The target is a DUF86 domain-containing protein from Thermodesulfobacterium.

Target sequence: MVYFIRARSYFKYVQDLLKDLHLYKTKPEEFRKKAREIFQTGLKALWSLSQITPPDHPPSFQEIWQKALESVDPEDQEVLLEAKKIVFSEDKEIDEVFNTLKNFSSVIQKTLKPIL

Starting antibody Fv, with heavy (HC) and light (LC) chains each numbered sequentially: VH: EVQLVESGGGLVQPGGSLRLSCAASGFTSKADITNWVRQAPGKGLEWVGEIRVLGDKSTTHYAESVKGRFTISRDDSKNSLYLQMNSLKTEDTAVYYCARIIFYYDKEAGRVSYLAPWGQGTTVTVSS VL: DIVMTQTPLSLSVTPGQPASISCKSSQSLLTDDGRNFLNWVLQKPGQSPQRLIYEASNRDSGVPDRFSGSGSGTDFTLKISRVEAEDVGVYYCMQVYGLVTFGQGTKLEIK

This is the structural model for those sequences.
Amino acid sequence: MVYFIRARSYFKYVQDLLKDLHLYKTKPEEFRKKAREIFQTGLKALWSLSQITPPDHPPSFQEIWQKALESVDPEDQEVLLEAKKIVFSEDKEIDEVFNTLKNFSSVIQKTLKPIL
Amino acid sequence: EVQLVESGGGLVQPGGSLRLSCAASGFTSKADITNWVRQAPGKGLEWVGEIRVLGDKSTTHYAESVKGRFTISRDDSKNSLYLQMNSLKTEDTAVYYCARIIFYYDKEAGRVSYLAPWGQGTTVTVSS
Amino acid sequence: DIVMTQTPLSLSVTPGQPASISCKSSQSLLTDDGRNFLNWVLQKPGQSPQRLIYEASNRDSGVPDRFSGSGSGTDFTLKISRVEAEDVGVYYCMQVYGLVTFGQGTKLEIK
Repeated sequence: MVYFIRARSYFKYVQDLLKDLHLYKTKPEEFRKKAREIFQTGLKALWSLSQITPPDHPPSFQEIWQKALESVDPEDQEVLLEAKKIVFSEDKEIDEVFNTLKNFSSVIQKTLKPIL
Repeated sequence: EVQLVESGGGLVQPGGSLRLSCAASGFTSKADITNWVRQAPGKGLEWVGEIRVLGDKSTTHYAESVKGRFTISRDDSKNSLYLQMNSLKTEDTAVYYCARIIFYYDKEAGRVSYLAPWGQGTTVTVSS
Repeated sequence: DIVMTQTPLSLSVTPGQPASISCKSSQSLLTDDGRNFLNWVLQKPGQSPQRLIYEASNRDSGVPDRFSGSGSGTDFTLKISRVEAEDVGVYYCMQVYGLVTFGQGTKLEIK
């Protein structure tokens, strides 16, 4: 089944983006764009775990979000909620956004551990 | 060596029930997908359903032709999977295989890979 | 469902001659990371299916190098460079991109 392999591939991309995110600290616009990309890609990693067939239409953010929440342990759902709040906020400090994404990445890593 | 052994096939009347088993040996996994696949006499392979396992979580999916009648379950203590077949029809007559996809990280290739063993099959005959 | 279409459905081949089997999918089986989730399986007479090729082109362990797979996206080919008597059986393409589906099968016989 491709979706476990796909989930791991999305997460590898999250890790690569997060590794380079510090390079954008002096470019706030690009930093926030990359932060949103990390978040959206991480949600796709989690959403992939529930996918049965290729969708017949592009999934909405709400569809991806709901499946991502369902894929993590209940105690970790707050990390996803905080990441959603922070990534789309324009008034949060770059270091706060960065730390929130590290925590988000750690939850995905925990969830995917059997296939890593 | 990974081995899958199906059992529980037999002769049953339309409307009856059977439970097939798929016992695994030589491997345990926290990340796998098991497919039930059937083959009617003289026909090709037809997917019946799957169970996806990741850690302690599992989900199931079924072909439309069996949805609501067949149920896949697992018993980790016996390293076994089951196909409960209810309300059997003559068109359910087939050899039933379990086919497993077992994920592992291939360090030399730098990627996730998988084993794909098949069992030997068990025959279900639904006839008046 | 992803529909898999095999051609031909039957082959009769003289030993030592090549064989080629085509498989087309109704949707692309290529992922964003460049992997094609198409397997080839062989069911020899009286046996269960067994995998020959995974991810379009990778031979399974113990599969002779006369078997090769190629293709990407929606079009895939299995080739046998020199057919031997032990190659008789039914060949299926099998997609594992979504919920599993199979081609109709190609029966390989020796003339």

All structures here are computed, so every effect on binding is a prediction rather than a measurement.

## LC T31F

What happens when phenylalanine replaces a threonine in CDR-L1?

LC T31F scores far above the starting design and becomes the incumbent. The threonine only grazes target V2 and R6, whereas the ring rests against V2, I5 and R6, probably covering this partly hydrophobic helix face more fully. Elsewhere, LC V96 gains a backbone hydrogen bond with target M1, and HC K57 trades its hydrogen bond to the target S71 backbone for packing against S71 and V72.

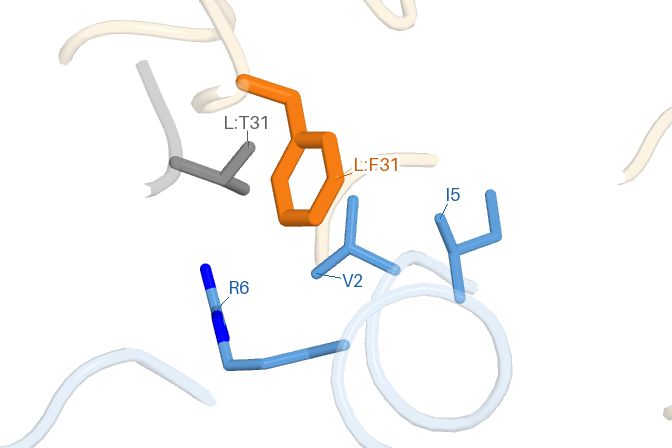
LC T31F is shown with the old side chain in gray, the new one in orange, and target V2, I5 and R6 in blue. In every panel, a dashed line is a polar contact in that particular model; only those that persist from model to model count as bonds in the text.

## HC R52Q/K57L

How does the design fare with two basic CDR-H2 residues made neutral?

HC R52Q/K57L ranks far worse than the incumbent. HC R52 normally lies against target Y3 and hydrogen-bonds to the backbone of L49 and Q51, while HC K57 contacts target S71, V72 and D73 and bonds to the V72 backbone. The mutant cannot be placed reliably on the target. Losing those bonds may matter, but the two mutations cannot be judged separately.

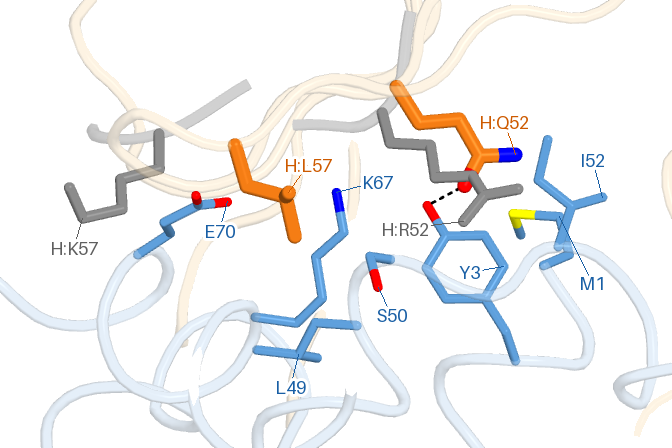
HC R52Q/K57L appears with target residues including Y3, L49, S50 and E70.

## LC F31P

What does proline do in place of the CDR-L1 phenylalanine?

Predicted affinity decreases sharply with LC F31P. No dependable binding arrangement emerges, so the new contacts are unknown. Proline removes the ring that covers target V2, I5 and R6, and its constrained backbone may also reshape the loop.

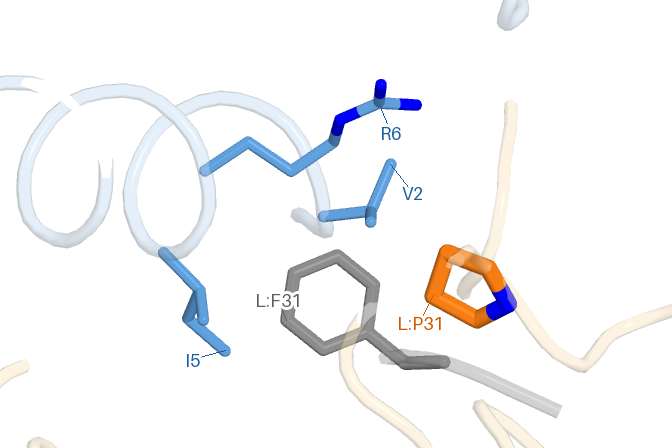
LC F31P is drawn with target V2, I5 and R6.

## HC K30W

How does tryptophan compare with lysine in CDR-H1?

HC K30W is far inferior by the score. The lysine leans on target P114, and the mutant's placement is too uncertain to show what replaces that contact. The bulky indole may not fit where a flexible chain does, though this is conjecture.

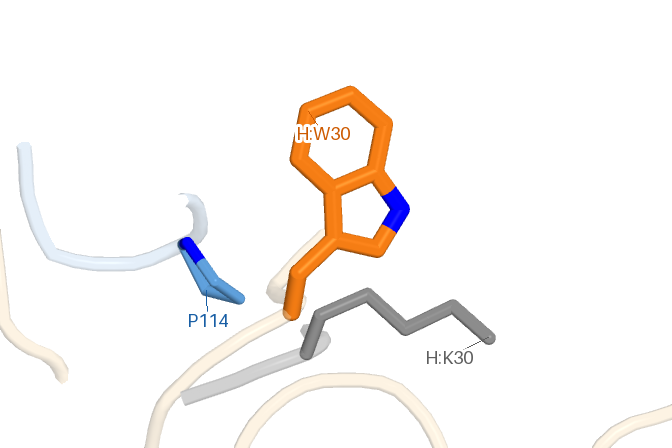
HC K30W is shown with target P114.

## LC F31L

What follows when LC position 31 stays hydrophobic but becomes aliphatic?

LC F31L scores below the incumbent. Leucine meets the same target residues, V2, I5 and R6, although HC V112 loses touch with target I5. The local contacts do little to explain the gap; a broad, flat ring may simply cover the patch better.

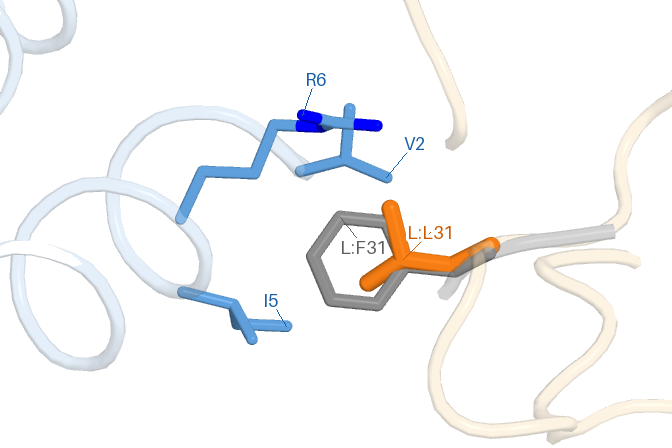
LC F31L appears beside target V2, I5 and R6.

## HC L54V/LC F31I

What is the effect of beta-branched side chains at these CDR-H2 and CDR-L1 sites?

HC L54V/LC F31I is expected to hurt considerably. The valine keeps target L49 and P114 and adds F4, but gives up L112 and I115. The isoleucine holds only target V2, dropping I5 and R6. Despite some new HC packing elsewhere, LC V96 also loses its backbone bond with target M1. Both side chains seem to lack reach, and either could account for the decline.

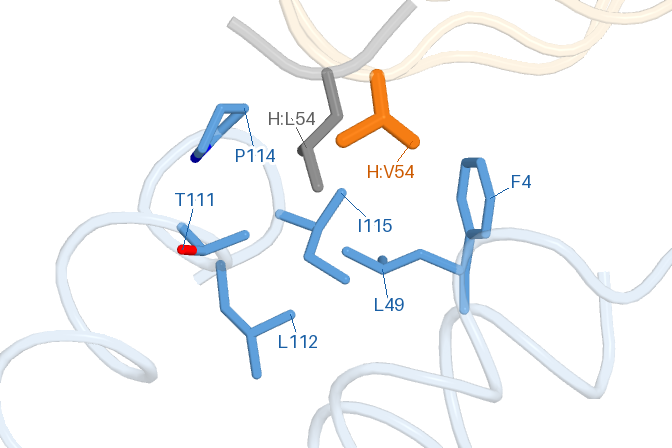
HC L54V is drawn with target F4, L49, T111, L112, P114 and I115.

## HC Y114V

How does a smaller residue perform at this CDR-H3 position?

HC Y114V ranks worse than the incumbent. Valine still contacts target M1, as tyrosine does, but HC I33 and LC V96 lose interactions with that residue. HC V112 also leaves target I5, while HC F103 picks up target I115. The tyrosine's bulk may help seat the target's N-terminus among its neighbors.

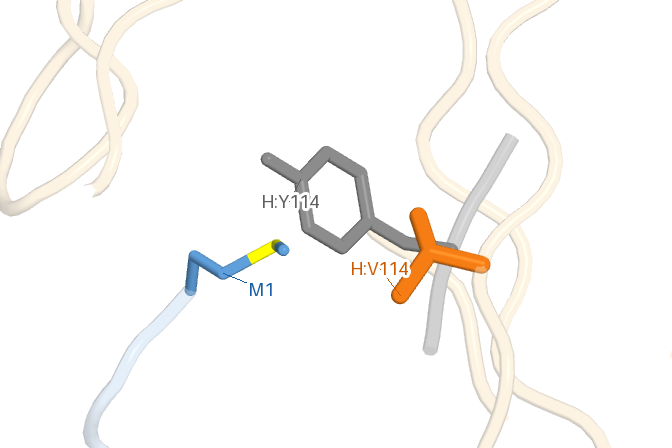
HC Y114V is shown next to target M1.

## HC R52F

What comes of exchanging the CDR-H2 arginine for an aromatic ring?

HC R52F scores far below the incumbent. Phenylalanine sits against target Y3, F4 and L49, but its side chain cannot reproduce arginine's hydrogen bonds to the L49 and Q51 backbone. Other packing shifts, and LC Y97 loses its backbone bond with target M1. New nonpolar contact apparently cannot make up for a missing hydrogen-bond donor here.

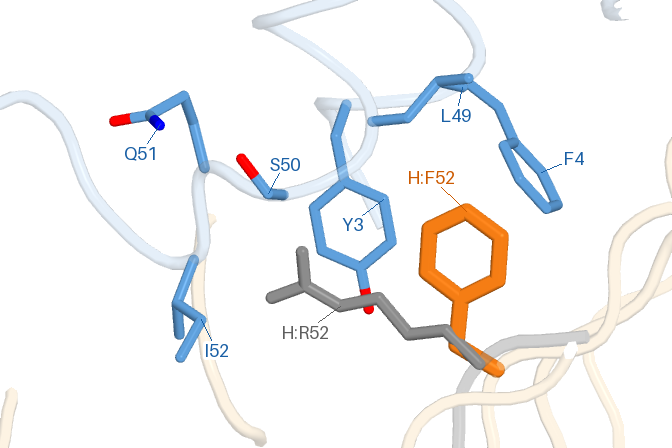
HC R52F appears with target Y3, F4 and L49 through I52.

## LC Y97M

Where does methionine rank against this CDR-L3 tyrosine?

With LC Y97M, predicted affinity decreases. The tyrosine makes backbone-to-backbone hydrogen bonds with target M1 and V2, touches V2 and P54, and hydrogen-bonds to R6. Methionine retains only the V2 packing. Since even the backbone bonds disappear, the ring probably helps position the loop.

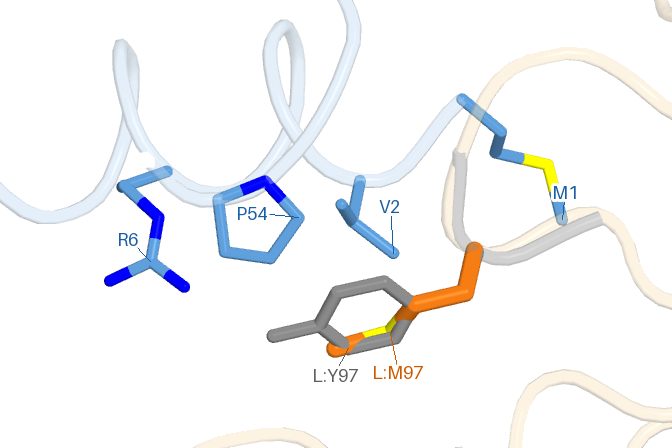
LC Y97M is drawn with target M1, V2, R6 and P54.

## HC K107E

What does reversing a charge in CDR-H3 do?

HC K107E scores about level with the incumbent, which stays in place. Neither lysine nor glutamate makes lasting contact with the target, which likely explains why the charge matters so little.

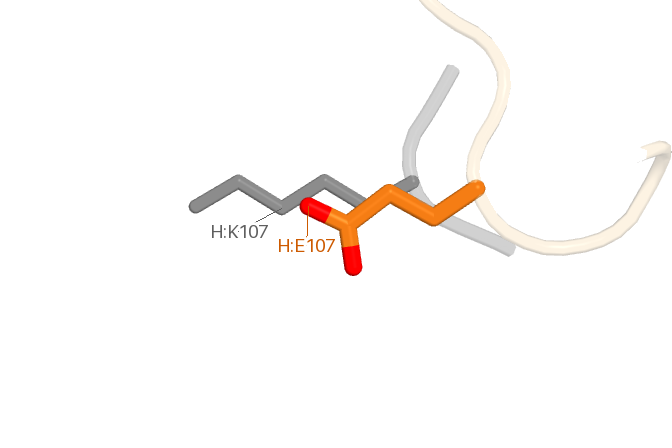
HC K107E is shown with no target residue near enough to draw.

## HC V53A/LC F31K

How does alanine in CDR-H2 combine with lysine in CDR-L1?

HC V53A/LC F31K ranks far worse, and its complex is too uncertain to interpret. In the incumbent, HC V53 merely brushes target F4, while LC F31 covers target V2, I5 and R6. Putting a positive charge near R6 in place of the ring is a plausible cause, but the alanine may contribute too.

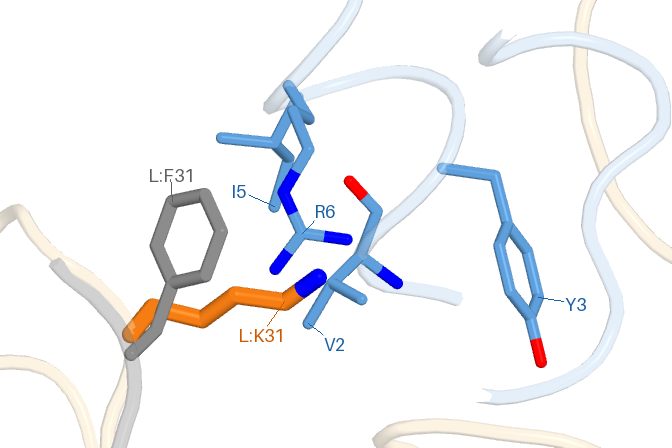
LC F31K is overlaid on the earlier design's pose, with target V2, Y3, I5 and R6.

## HC L54Y

What happens when the CDR-H2 leucine becomes tyrosine?

HC L54Y brings a large decrease in predicted affinity. Leucine spans target L49, L112, P114 and I115, whereas tyrosine meets only F4 and L49. LC Y97 also loses its backbone bond with target V2. Both the larger tyrosine and the earlier, smaller valine forfeit target L112 and I115, suggesting that leucine's shape suits this site.

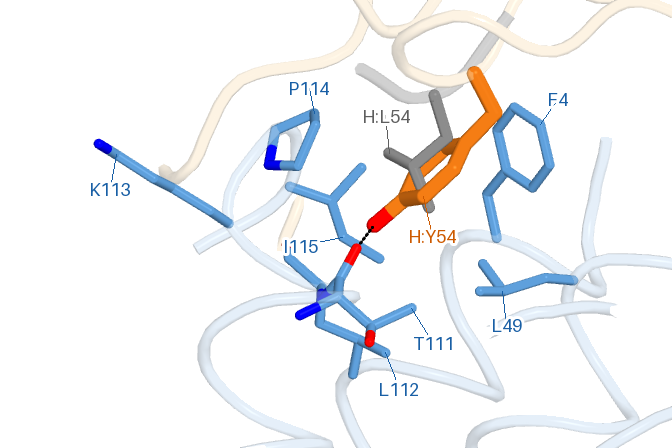
HC L54Y appears with target F4, L49 and T111 through I115.

## HC V112L

How does one more carbon on a CDR-H3 side chain affect the ranking?

HC V112L ranks better and is carried forward as the incumbent. Leucine keeps valine's contacts with target I5 and R8 and extends to F4 and I115, while HC I33 also gains target F4. The longer chain appears to bridge hydrophobic residues from both ends of the target sequence.

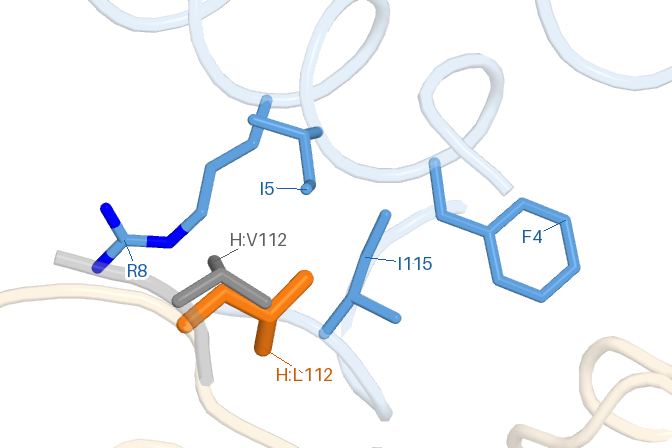
HC V112L is drawn with target F4, I5, R8 and I115.

## HC L112Y/Y114G

What results from enlarging one CDR-H3 side chain and removing another?

HC L112Y/Y114G is inferior to the incumbent by the score. The new tyrosine keeps target R8 and I115 and hydrogen-bonds to the I115 and L116 backbone, but leaves F4 and I5. Glycine scarcely reaches target M1, which HC I33 and I101 also lose. HC Y105 parts from target R8, and HC D56 approaches the like-charged target D73. These costs seem to outweigh the new bonds, though neither mutation is tested alone.

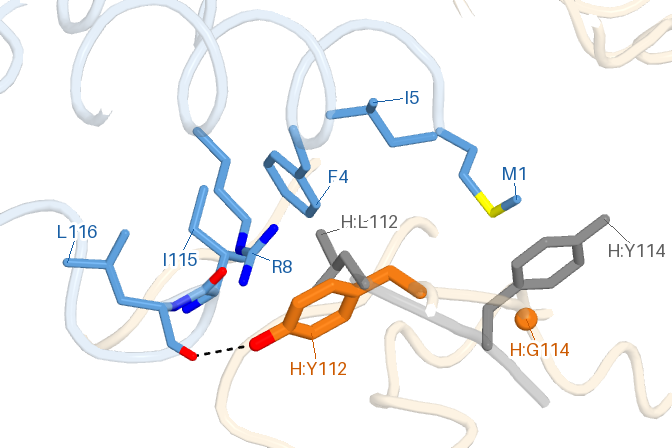
HC L112Y/Y114G is shown with target M1, F4, I5, R8, I115 and L116.

## LC F31N/G98A

How do asparagine in CDR-L1 and alanine in CDR-L3 fare together?

LC F31N/G98A is expected to hurt. Asparagine touches target V2 and hydrogen-bonds to R6, but lacks the ring's packing against I5 and R6. Alanine contacts target T53, where glycine only skims M1 and Y3. Reduced coverage of the helix would fit the other LC position 31 mutants, although the alanine's share is unknown.

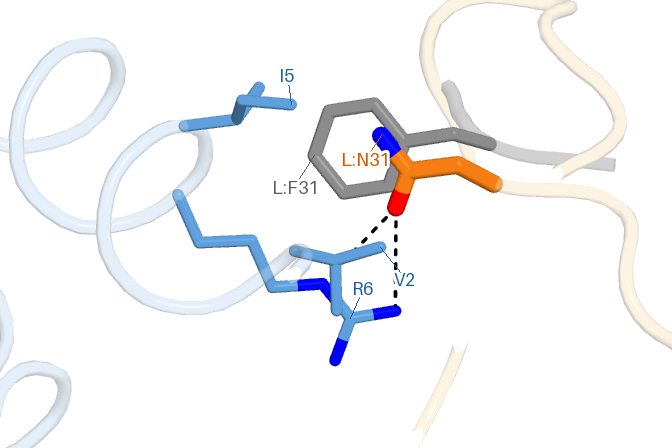
LC F31N appears with target V2, I5 and R6.

## HC D32Y/K57H

What is the effect of pairing tyrosine in CDR-H1 with histidine in CDR-H2?

HC D32Y/K57H scores above the incumbent and replaces it. HC position 32 has only glancing contact with target F4 before and after. Going into this mutant, HC K57 touches target S71 and bonds to the V72 backbone. Histidine nestles against both and hydrogen-bonds to the S71 backbone and to D73, while HC R52 gains target F4. The contacts point toward a closer histidine fit, but neither mutation can be credited alone.

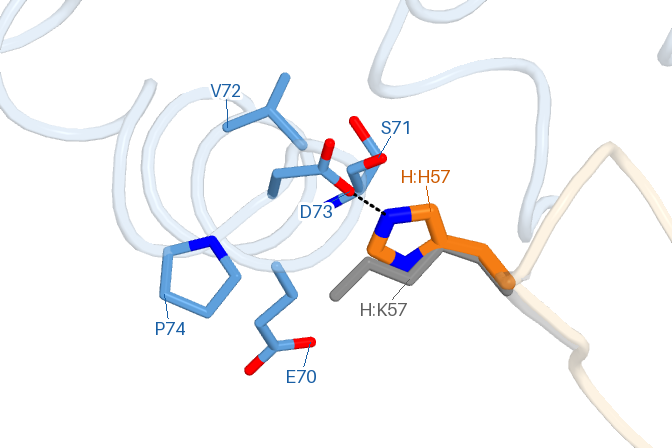
HC K57H is drawn with target E70 through P74.

## What the predictions favor

The best design overall carries LC T31F and HC D32Y/K57H/V112L. It ranks far better than the start, and its interface is modelled with confidence.

Final sequence: VH: EVQLVESGGGLVQPGGSLRLSCAASGFTSKAYITNWVRQAPGKGLEWVGEIRVLGDHSTTHYAESVKGRFTISRDDSKNSLYLQMNSLKTEDTAVYYCARIIFYYDKEAGRLSYLAPWGQGTTVTVSS VL: DIVMTQTPLSLSVTPGQPASISCKSSQSLLFDDGRNFLNWVLQKPGQSPQRLIYEASNRDSGVPDRFSGSGSGTDFTLKISRVEAEDVGVYYCMQVYGLVTFGQGTKLEIK

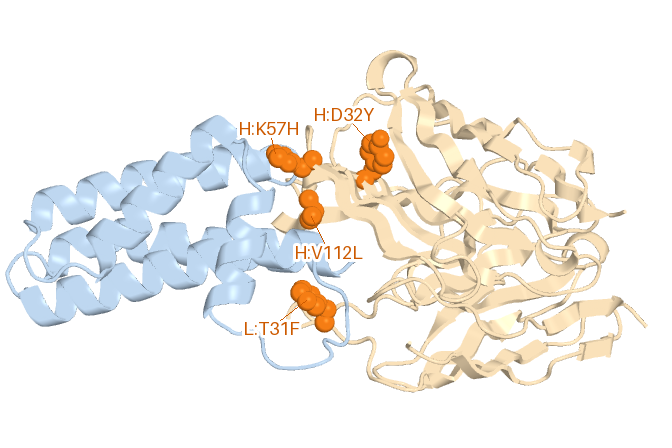
The final complex shows the target in pale blue, the binder in pale orange, and side chains that differ from the start as orange spheres.

The predictions favor a binder that surrounds the target's N-terminus with well-fitted hydrophobic side chains. Phenylalanine is the best residue tried at LC position 31, over target V2, I5 and R6. HC Y114 joins HC I33, I101 and F103 around target M1, while LC V96 and Y97 hold the start of the target chain through backbone hydrogen bonds. Leucine is preferred at HC position 54, against target L49 and the C-terminal residues, and at HC position 112, between target F4, I5 and I115.

Polar groups are favored where the target offers its backbone: HC R52 for target L49 and Q51, and HC H57, tested only alongside HC Y32, for target S71 through D73.

The predictions argue against removing the rings of LC F31, LC Y97 or HC Y114, replacing HC R52, resizing HC L54, or putting tryptophan at HC position 30. New contacts tend to help when the existing packing and backbone bonds largely survive.